# Mutations in an antibody Fv directed at a WXG100 protein

The target was a WXG100 family type VII secretion target from Actinomycetota, and the sequence used may represent a single domain of the protein. The site lay on its helices and combined charged and polar side chains with a few hydrophobic ones. The binder was an antibody Fv of 220 residues.

Target sequence: MAGQIRITPEDMHAQAGNYRKEADNVNNVIHNMDTLLHTLMGEWEGAASRSYNDRYQQLKPGFIQARDLINEIAAALDKTANTLSDTDNAIANGFRG

Starting heavy and light chains: VH: DVQLQESGPSLVKPSQTLSLTCSVTGDSITSNDWSWIRKFPGNRLEYMGFVLSDGIKAYNPSLKSRISITRDTSKNQYYLDLNSVTTEDTATYYCANGFFDYWGQGTLVTVSA VL: DIVLTQSPATLSVTPGNSVSLSCRASQSILTELHWYQQKSHESPRLLIKYATTLMSGIPSRFSGSGSGTDFTLSINSVETEDFGMYFCQQAYRLPYTFGGGTKLEIK

Predicted starting complex, target first:
């Protein structure tokens, strides 16, 4: 279906950028939680603060995995866009050729 | 383009306070997290601390009693104050954003009598 | 604190050959490892974030791999501009820490 591609390579690169912004938001959440807990652990002693820190450390890999997945999607969008652009250029060059 | 530039004294006496300024251009100081890192003779890098965009701070525990990081939004600058320095604080000091993808040029500070 | 051990301390290579630099963490840091290059009289330059993600503008001959405790920076076909110091840094747990560095030098 050459010539009927509904999303352009440029649009796919833009969507990859939007996904990377969401990955950055996840990174900001992780960074903020790490910072808040680091500060809290320095000032709040006791079983409760250690328990909350332990629970967060158990959940943190899930947040990291979510960020990594979002970035994988963004990379796949860029790769697909590059493939579509190369195909369009190959068709155009062959036609001129 | 975000650019960071350190300024301040190159020589500080022991027991004094080391004060450095990082001037930020190309971004608002309140739109990012900002950090200080130092590099000792012998190529050892040490994260010192940072301030989040909302003003929350985190310091390396090894420096917590001596370090202060502050901001001035009207000048688009942030600052390092390190109290009670010794010769072991001799290092090249870098400002950087919170994820360390933008760095200043670095400024060598020597602590010597 | 999480200790990062880089090896070798110095790596001598002829341009055109490929090299691998090692970074080992004292505990699992998942994928929260970054690689920096620092040339003489320059500030550090972020090459790779989160173990494998190449930063924009970094040549594709650089790549990163690993997770958990063992990480590798690979440079395929080293060029003369690649010589300098390479540092790893963990961003898994505060305080963030750096490795001791690997010096990449011309043989």
């Amino acid at each position: 279906m050459a010539g009927q591609i509904r999303i352009t390579p440029e649009d796919m690169h833009a969507q990859a950028g939007n996904y990377r912004k969401e990955a950055d938001n996840v990174n900001n959440v992780i960074h903020n939680m790490d910072t808040l807990l680091h500060t809290l652990m320095g000032e709040w002693e006791g079983a409760a603060s250690r328990s909350y820190n332990d629970r967060y450390q158990q959940l943190k890999p899930g947040f990291i995995q979510a960020r990594d997945l979002i970035n994988e999607i963004a990379a796949a969008l860029d790769k697909t866009a590059n493939t579509l652009s190369d195909t369009d250029n190959a068709i155009a060059n062959g036609f001129r050729g | 383009d975000v650019q960071l530039q350190e300024s301040g004294p190159s020589l500080v006496k022991p027991s004094q306070t080391l004060s450095l300024t990082c001037s930020v251009t190309g971004d608002s100081i309140t739109s990012n997290d900002w950090s200080w890192i130092r590099k000792f003779p012998g190529n050892r890098l040490e994260y010192m601390g940072f301030v989040l965009s909302d003003g929350i701070k985190a310091y390396n525990p090894s420096l917590k009693s001596r370090i202060s990081i502050t901001r001035d939004t009207s000048k688009n600058q942030y600052y390092l104050d390190l109290n009670s320095v010794t010769t072991e604080d001799t290092a090249t000091y870098y400002c950087a954003n919170g994820f360390f993808d933008y760095w200043g040029q670095g400024t060598l500070v020597t602590v010597s009598a | 604190d999480i200790v990062l051990t880089q090896s070798p301390a110095t790596l001598s290579v002829t341009p055109g050959n490929s090299v691998s630099l090692s970074c080992r963490a004292s505990q699992s840091i998942l994928t929260e490892l970054h690689w920096y290059q620092q040339k003489s009289h320059e500030s550090p330059r972020l090459l790779i974030k989160y173990a494998t993600t190449l930063m924009s503008g970094i040549p594709s001959r650089f790549s990163g791999s690993g997770s958990g405790t063992d990480f590798t920076l690979s440079i395929n076909s080293v060029e003369t501009e690649d010589f300098g110091m390479y540092f790893c840094q963990q961003a898994y747990r505060l305080p963030y820490t750096f490795g001791g560095g690997t010096k990449l030098e011309i043989k």

Residues are numbered sequentially along each chain, without an antibody numbering scheme. Binder residues are marked heavy or light, and all others belong to the target. All structures and binding effects came from computation, and none was measured.

In the starting model, heavy F50, L52 and I56 of CDR-H2 covered target H31, N32, T35 and L36 between them. Light Y96 hydrogen-bonded to H31, while CDR-L1 faced the stretch from P61 to D68. Each round was built on the best design so far and compared with it.

## The light chain along target K60 to R67

Round 1 tested light Y92W in CDR-L3. The tyrosine had packed against target K60 and I64 and made a backbone hydrogen bond to K60. In short, the variant was likely a worse binder, and it was dropped. The tryptophan kept those contacts, while light K49 gained a salt bridge to D24 and light L94 lost its packing on D34. The larger ring may have shifted the fit, but the contacts gave no clear explanation.

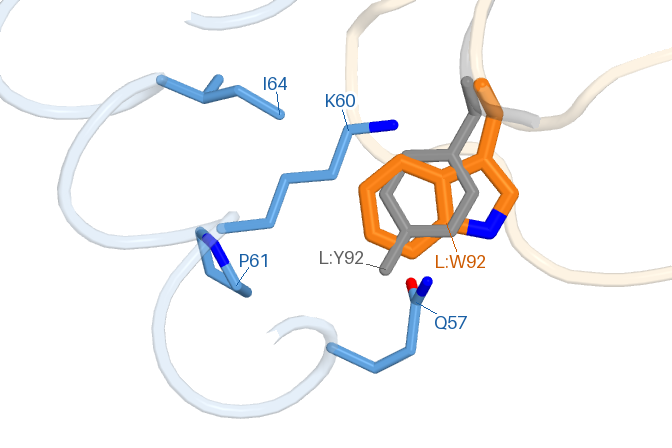
Light Y92W near target Q57, K60, P61 and I64, with the old side chain in gray, the new one in orange and target residues in blue. Throughout, dashed lines are the polar contacts of just the one model drawn; the text follows the consensus of the predictions, so the two can differ.

Round 2 introduced light R93K at the next position, where the arginine had only grazed target K60. Predicted affinity stayed about the same, and the starting design was retained. The lysine made no persistent contact, suggesting that the choice of basic side chain mattered little at this peripheral position.

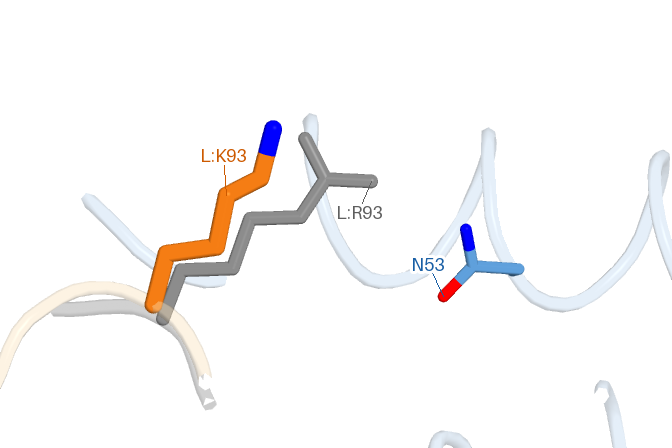
Light R93K, shown with target N53.

Round 3 examined light E32M in CDR-L1. The glutamate had formed a salt bridge with target R67 and rested against I64. The effect on predicted binding was strongly negative, and the mutation was rejected. The variant could not be placed reliably on the target. Methionine has a similar reach but no charge, so the likely cause was that R67 had lost its partner.

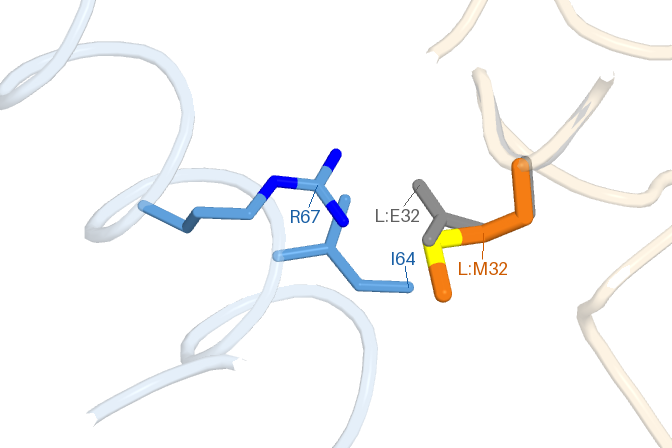
Light E32M beside target I64 and R67, with the variant superimposed on the earlier design's pose.

## The surface around target H31 and R67

Round 4 tested heavy F99W in CDR-H3, where phenylalanine had packed on target N27 and H31. Binding was likely unchanged, and the mutation was not adopted. Tryptophan preserved this packing and also reached N28. The position apparently had room for a larger ring but gained little from it.

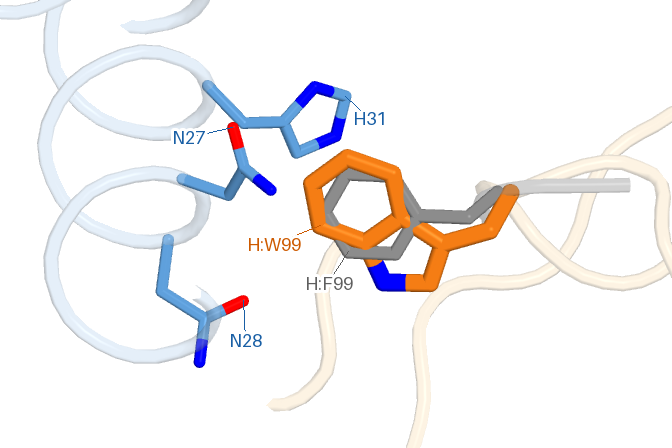
Heavy F99W with target N27, N28 and H31.

Round 5 combined heavy F99L + light L94K. Heavy F99 had lain against N27 and H31, and light L94, in CDR-L3, against D34 and H38. Predicted affinity went down, so the pair was discarded. The new leucine only brushed N27, the lysine found no lasting contact despite the nearby D34, and light Y96 stopped packing on H31. Thinner packing probably accounted for the decline, although it could not be assigned to either mutation.

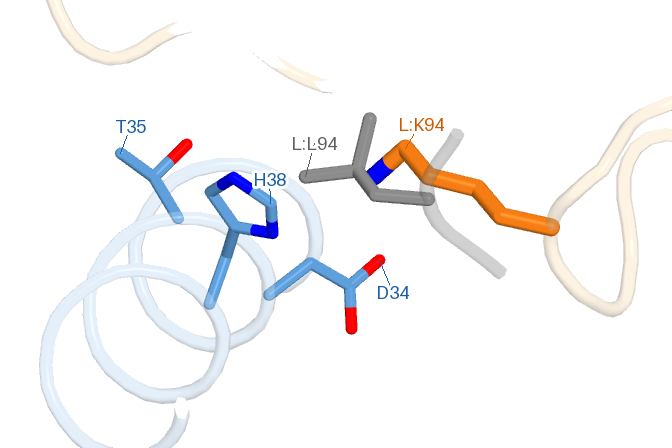
Light L94K with target D34, T35 and H38.

Round 6 returned to CDR-L1 with light E32D, shortening the acidic side chain that had paired with R67 and packed on I64. The modelled effect on binding was positive, and this variant became the best design so far. Aspartate kept the salt bridge but gave up the I64 packing. Light K49 formed a salt bridge with D24, light Y50 moved its hydrogen bond from N27 to D24, and light L94 lost contact with D34.

The shorter acid may have held R67 with less flexibility and let the light chain settle toward D24. The light K49 salt bridge was unlikely to be the whole explanation, since it had also appeared in round 1.

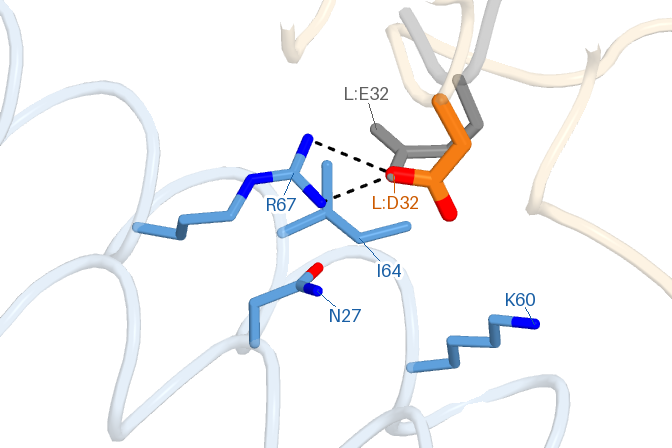
Light E32D with target N27, K60, I64 and R67.

Round 7 paired heavy D33L + light L94F. In the updated design, heavy D33 of CDR-H1 had hydrogen-bonded to H31, and light L94 had packed on H38. The variant was expected to bind far more weakly and was set aside. No dependable binding pose emerged. Placing leucine among polar target residues or crowding H38 with an aromatic ring could each have been responsible.

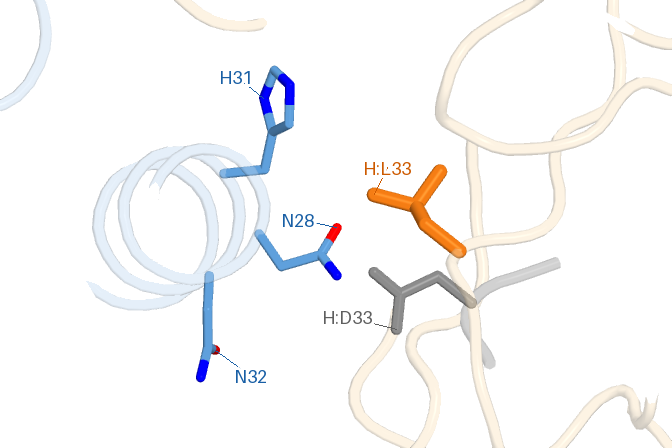
Heavy D33L with target N28, H31 and N32.

Round 8 tested heavy D33G + light Y50L. Heavy D33 had supplied the hydrogen bond to H31, while light Y50 of CDR-L2 had hydrogen-bonded to D24 and packed against N27 and R67. Predicted affinity fell sharply, and neither mutation was kept. The model did not settle on a convincing complex. Neither new side chain could form hydrogen bonds, and leucine lacked the flat ring that had spanned N27 and R67, but these possible causes were not separated.

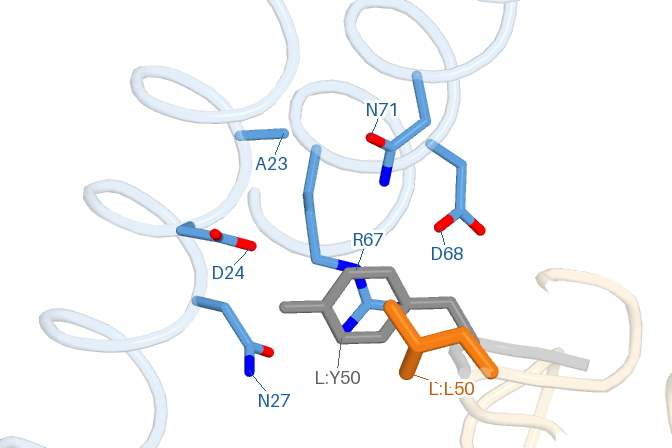
Light Y50L with target A23, D24, N27, R67, D68 and N71.

## CDR-L1 and CDR-L3

Round 9 introduced light L30F + light Y92F. Light L30 had packed on target P61 and I64, and light Y92 on K60 and I64, with its backbone bonded to K60. The computed effect on binding was strongly unfavorable, and the pair was rejected. The position of the Fv on the target became uncertain. Extra bulk at light position 30 or the missing hydroxyl at light position 92 may have disturbed the neighboring residues that shared I64.

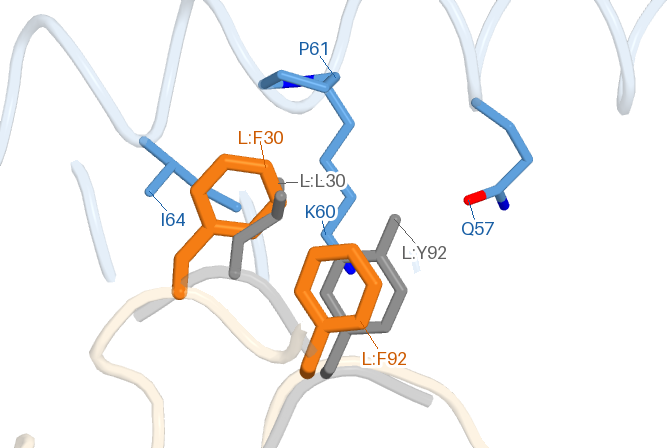
Light L30F + light Y92F with target Q57, K60, P61 and I64.

Round 10 combined light D32P + light L94R, replacing the partner of R67 and the leucine that had rested on H38. Binding was likely much worse, so the round 6 design stood. No reliable pose was obtained. Proline removed the negative charge and could have distorted CDR-L1, which was consistent with round 3, although the arginine may also have contributed.

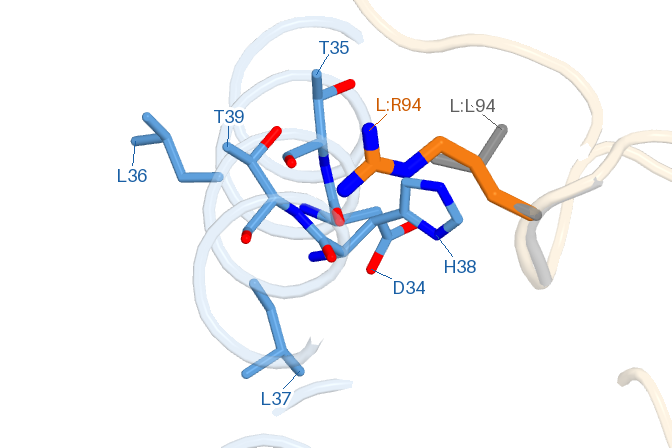
Light L94R beside target residues D34 to T39, with the variant overlaid on the earlier design's pose.

Round 11 repeated light Y92W, now in the presence of light D32. As before, the tyrosine had packed on K60 and I64 and bonded to K60 through its backbone. Predicted affinity dropped steeply, and the mutation was again discarded. This time the variant had no trustworthy pose. Tryptophan was thus disfavored in both backgrounds, perhaps because the space beside K60 and I64 suited a smaller ring.

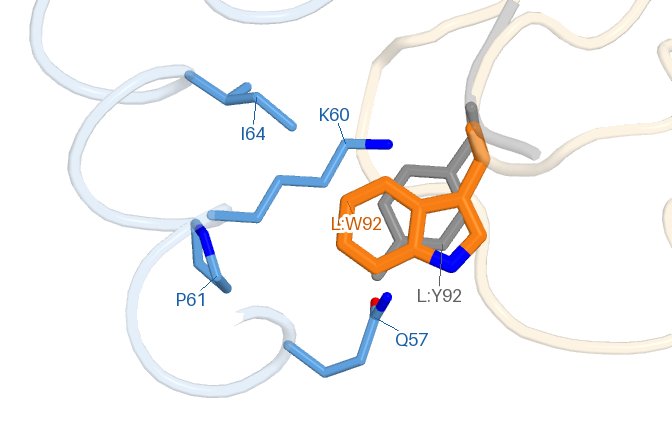
Light Y92W in the light D32 background, with target Q57, K60, P61 and I64.

Round 12 tested light D32I alone, at the aspartate that had formed the salt bridge with R67. The effect on modelled binding was large and negative, and aspartate was retained. The complex could not be modelled with confidence. Together with the methionine variant, this suggested that the position needed a negative charge, and that a hydrophobic side chain near I64 was no substitute.

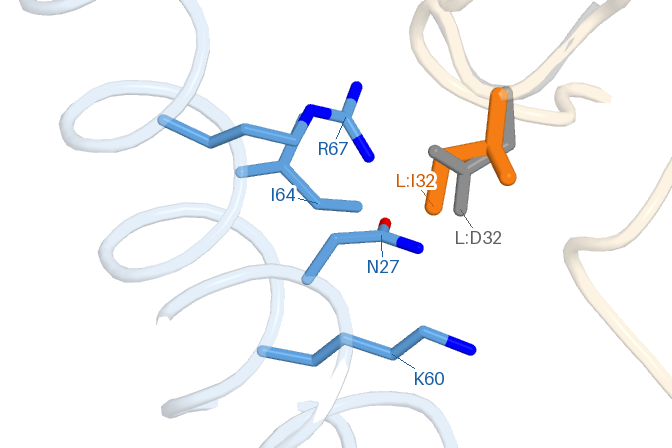
Light D32I near target N27, K60, I64 and R67, with the variant placed on the earlier design's pose.

## CDR-H2 along target T35 to T39

Round 13 examined heavy I56S, where isoleucine had packed against target L36. The variant was likely a weaker binder and was not carried forward. Serine scarcely reached L36. Elsewhere, heavy Y59 gained a backbone hydrogen bond to H38, heavy P61 packed on H38, and light L94 regained D34. These additions apparently did not make up for losing a hydrophobic partner for L36.

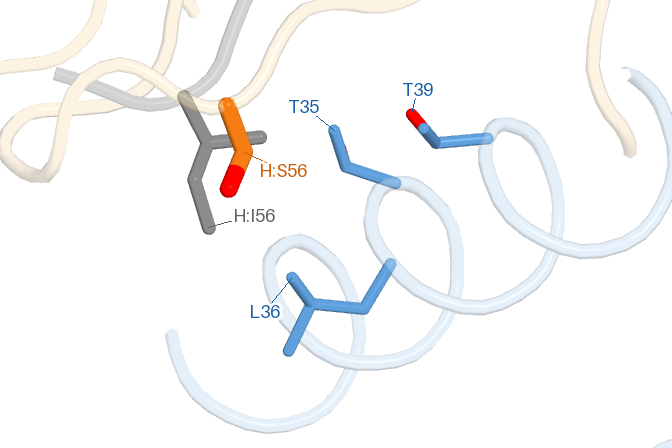
Heavy I56S with target T35, L36 and T39.

Round 14 introduced heavy A58Y, at an alanine that had made only glancing contact with T35 and H38. Predicted affinity went up, and the variant became the best design so far. The tyrosine packed on H38, probably filling space that alanine had left open and giving the histidine an aromatic neighbor. The hydrogen bond from heavy D33 to H31 disappeared, suggesting that this particular bond was dispensable.

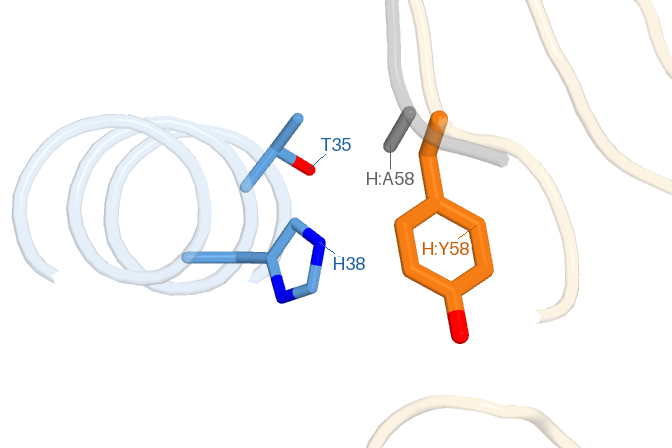
Heavy A58Y with target T35 and H38.

## The light chain near target D24 and D68, and the heavy-chain loops

Round 15 tested light T31S in CDR-L1, where threonine had hydrogen-bonded to R67 and D68. The predicted effect on binding was neutral, so threonine stayed. Serine reproduced the same bonds, implying that the hydroxyl was the useful feature and the methyl group added little.

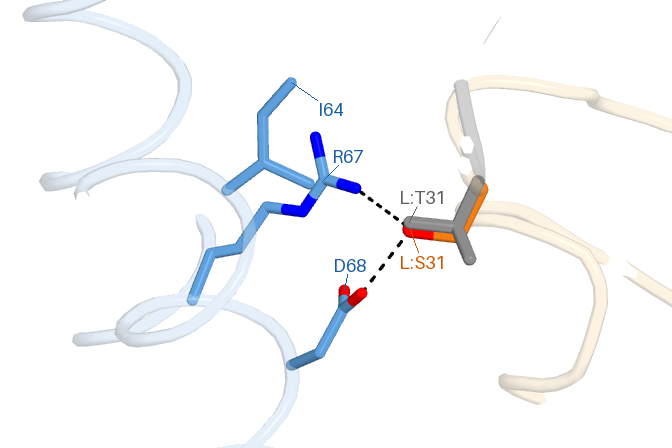
Light T31S with target I64, R67 and D68.

Round 16 examined light K49F, at a framework position next to CDR-L2. The lysine had formed a salt bridge with D24. Binding was expected to be far worse, and the mutation was rejected. No well-defined pose remained. Phenylalanine presumably left D24 facing a bulky nonpolar ring where it had previously met a complementary charge.

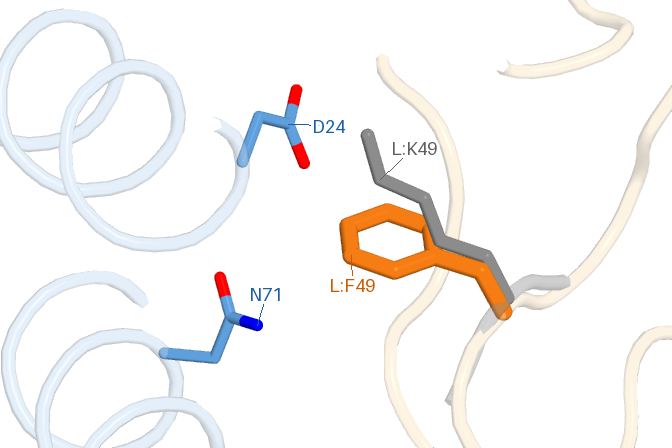
Light K49F near target D24 and N71, with the variant superimposed on the earlier design's pose.

Round 17 combined heavy K57L in CDR-H2 + light T53L in CDR-L2. Heavy K57, whose backbone had bonded to T39 in the starting model, no longer had a stable contact, and light T53 had merely grazed N71. Predicted affinity rose, making this the best design so far. Heavy L57 lightly touched T35 and T39, and light L53 did the same with R20 and N71. Such marginal contacts did not readily explain the gain, and neither mutation was tested alone.

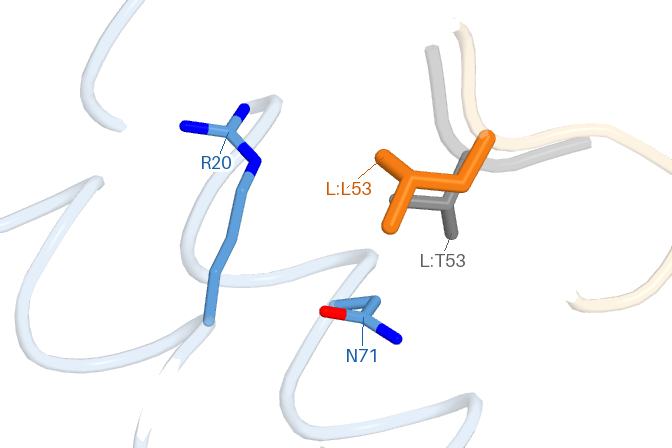
Light T53L with target R20 and N71.

Round 18 tested heavy D33G + heavy F99W. By then, heavy D33 had only faint contact with N28, H31 and N32, and heavy F99 packed on D24. The computed effect on binding was strongly negative, and the pair was dropped. The variant yielded no credible pose. Because heavy F99W had been neutral in round 4, glycine was a plausible cause, perhaps through loosening CDR-H1. However, the surroundings of heavy F99 had changed since then, so the attribution remained uncertain.

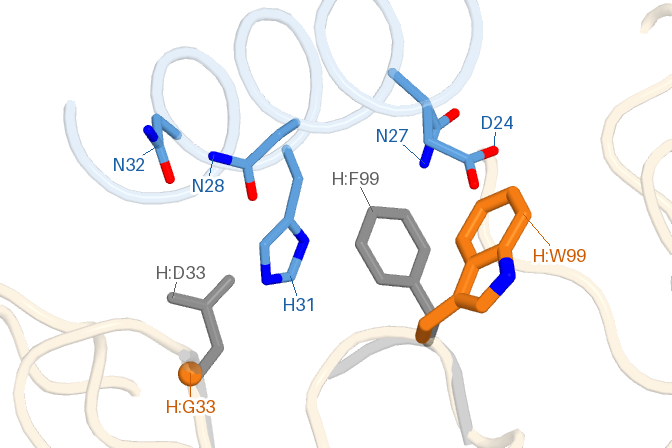
Heavy D33G + heavy F99W near target D24, N27, N28, H31 and N32, with the variant overlaid on the earlier design's pose.

## The whole interface

The best design overall came from round 17 and carried light E32D + heavy A58Y + heavy K57L + light T53L. It was predicted to bind far better than the starting design, and its interface was modelled with moderate confidence.

Final heavy and light chains: VH: DVQLQESGPSLVKPSQTLSLTCSVTGDSITSNDWSWIRKFPGNRLEYMGFVLSDGILYYNPSLKSRISITRDTSKNQYYLDLNSVTTEDTATYYCANGFFDYWGQGTLVTVSA VL: DIVLTQSPATLSVTPGNSVSLSCRASQSILTDLHWYQQKSHESPRLLIKYATLLMSGIPSRFSGSGSGTDFTLSINSVETEDFGMYFCQQAYRLPYTFGGGTKLEIK

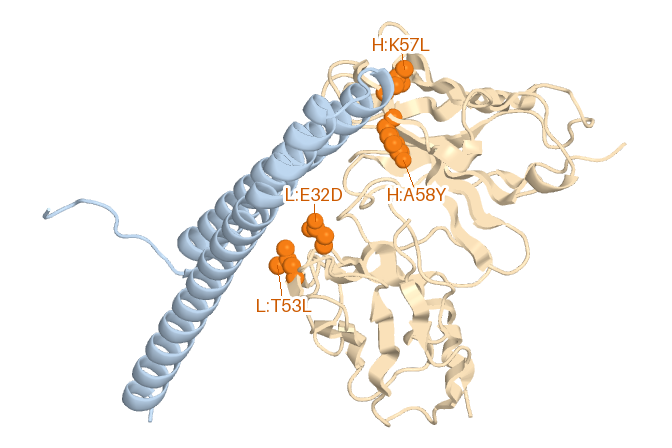
The final complex, with the target in pale blue, the binder in pale orange and the side chains that differ from the start as orange spheres.

The predictions favored complementary charges on the light chain: an acid at light position 32 for target R67, preferably aspartate, and lysine at light position 49 for D24. Light Y50 linked these two regions in the model, and either threonine or serine at light position 31 supplied a hydroxyl for R67 and D68. Light L30 and Y92 covered K60, P61 and I64, while light Y96 engaged H31 and light L94 lay against D34.

On the heavy chain, the predictions favored hydrophobic and aromatic packing, with heavy I56 against L36 and heavy Y58 against H38, alongside the untested heavy F50 and L52 over H31, N32 and T35. Heavy position 99 accepted either phenylalanine or tryptophan in the starting background. The peripheral leucines at heavy position 57 and light position 53 were supported only as a pair.

The clearest changes to avoid, according to the models, were nonpolar replacements at light positions 32 and 49, tryptophan at light position 92 and serine at heavy position 56. Replacing heavy D33 or light L30, Y50 or L94 was also disfavored, but that evidence came only from combined mutations.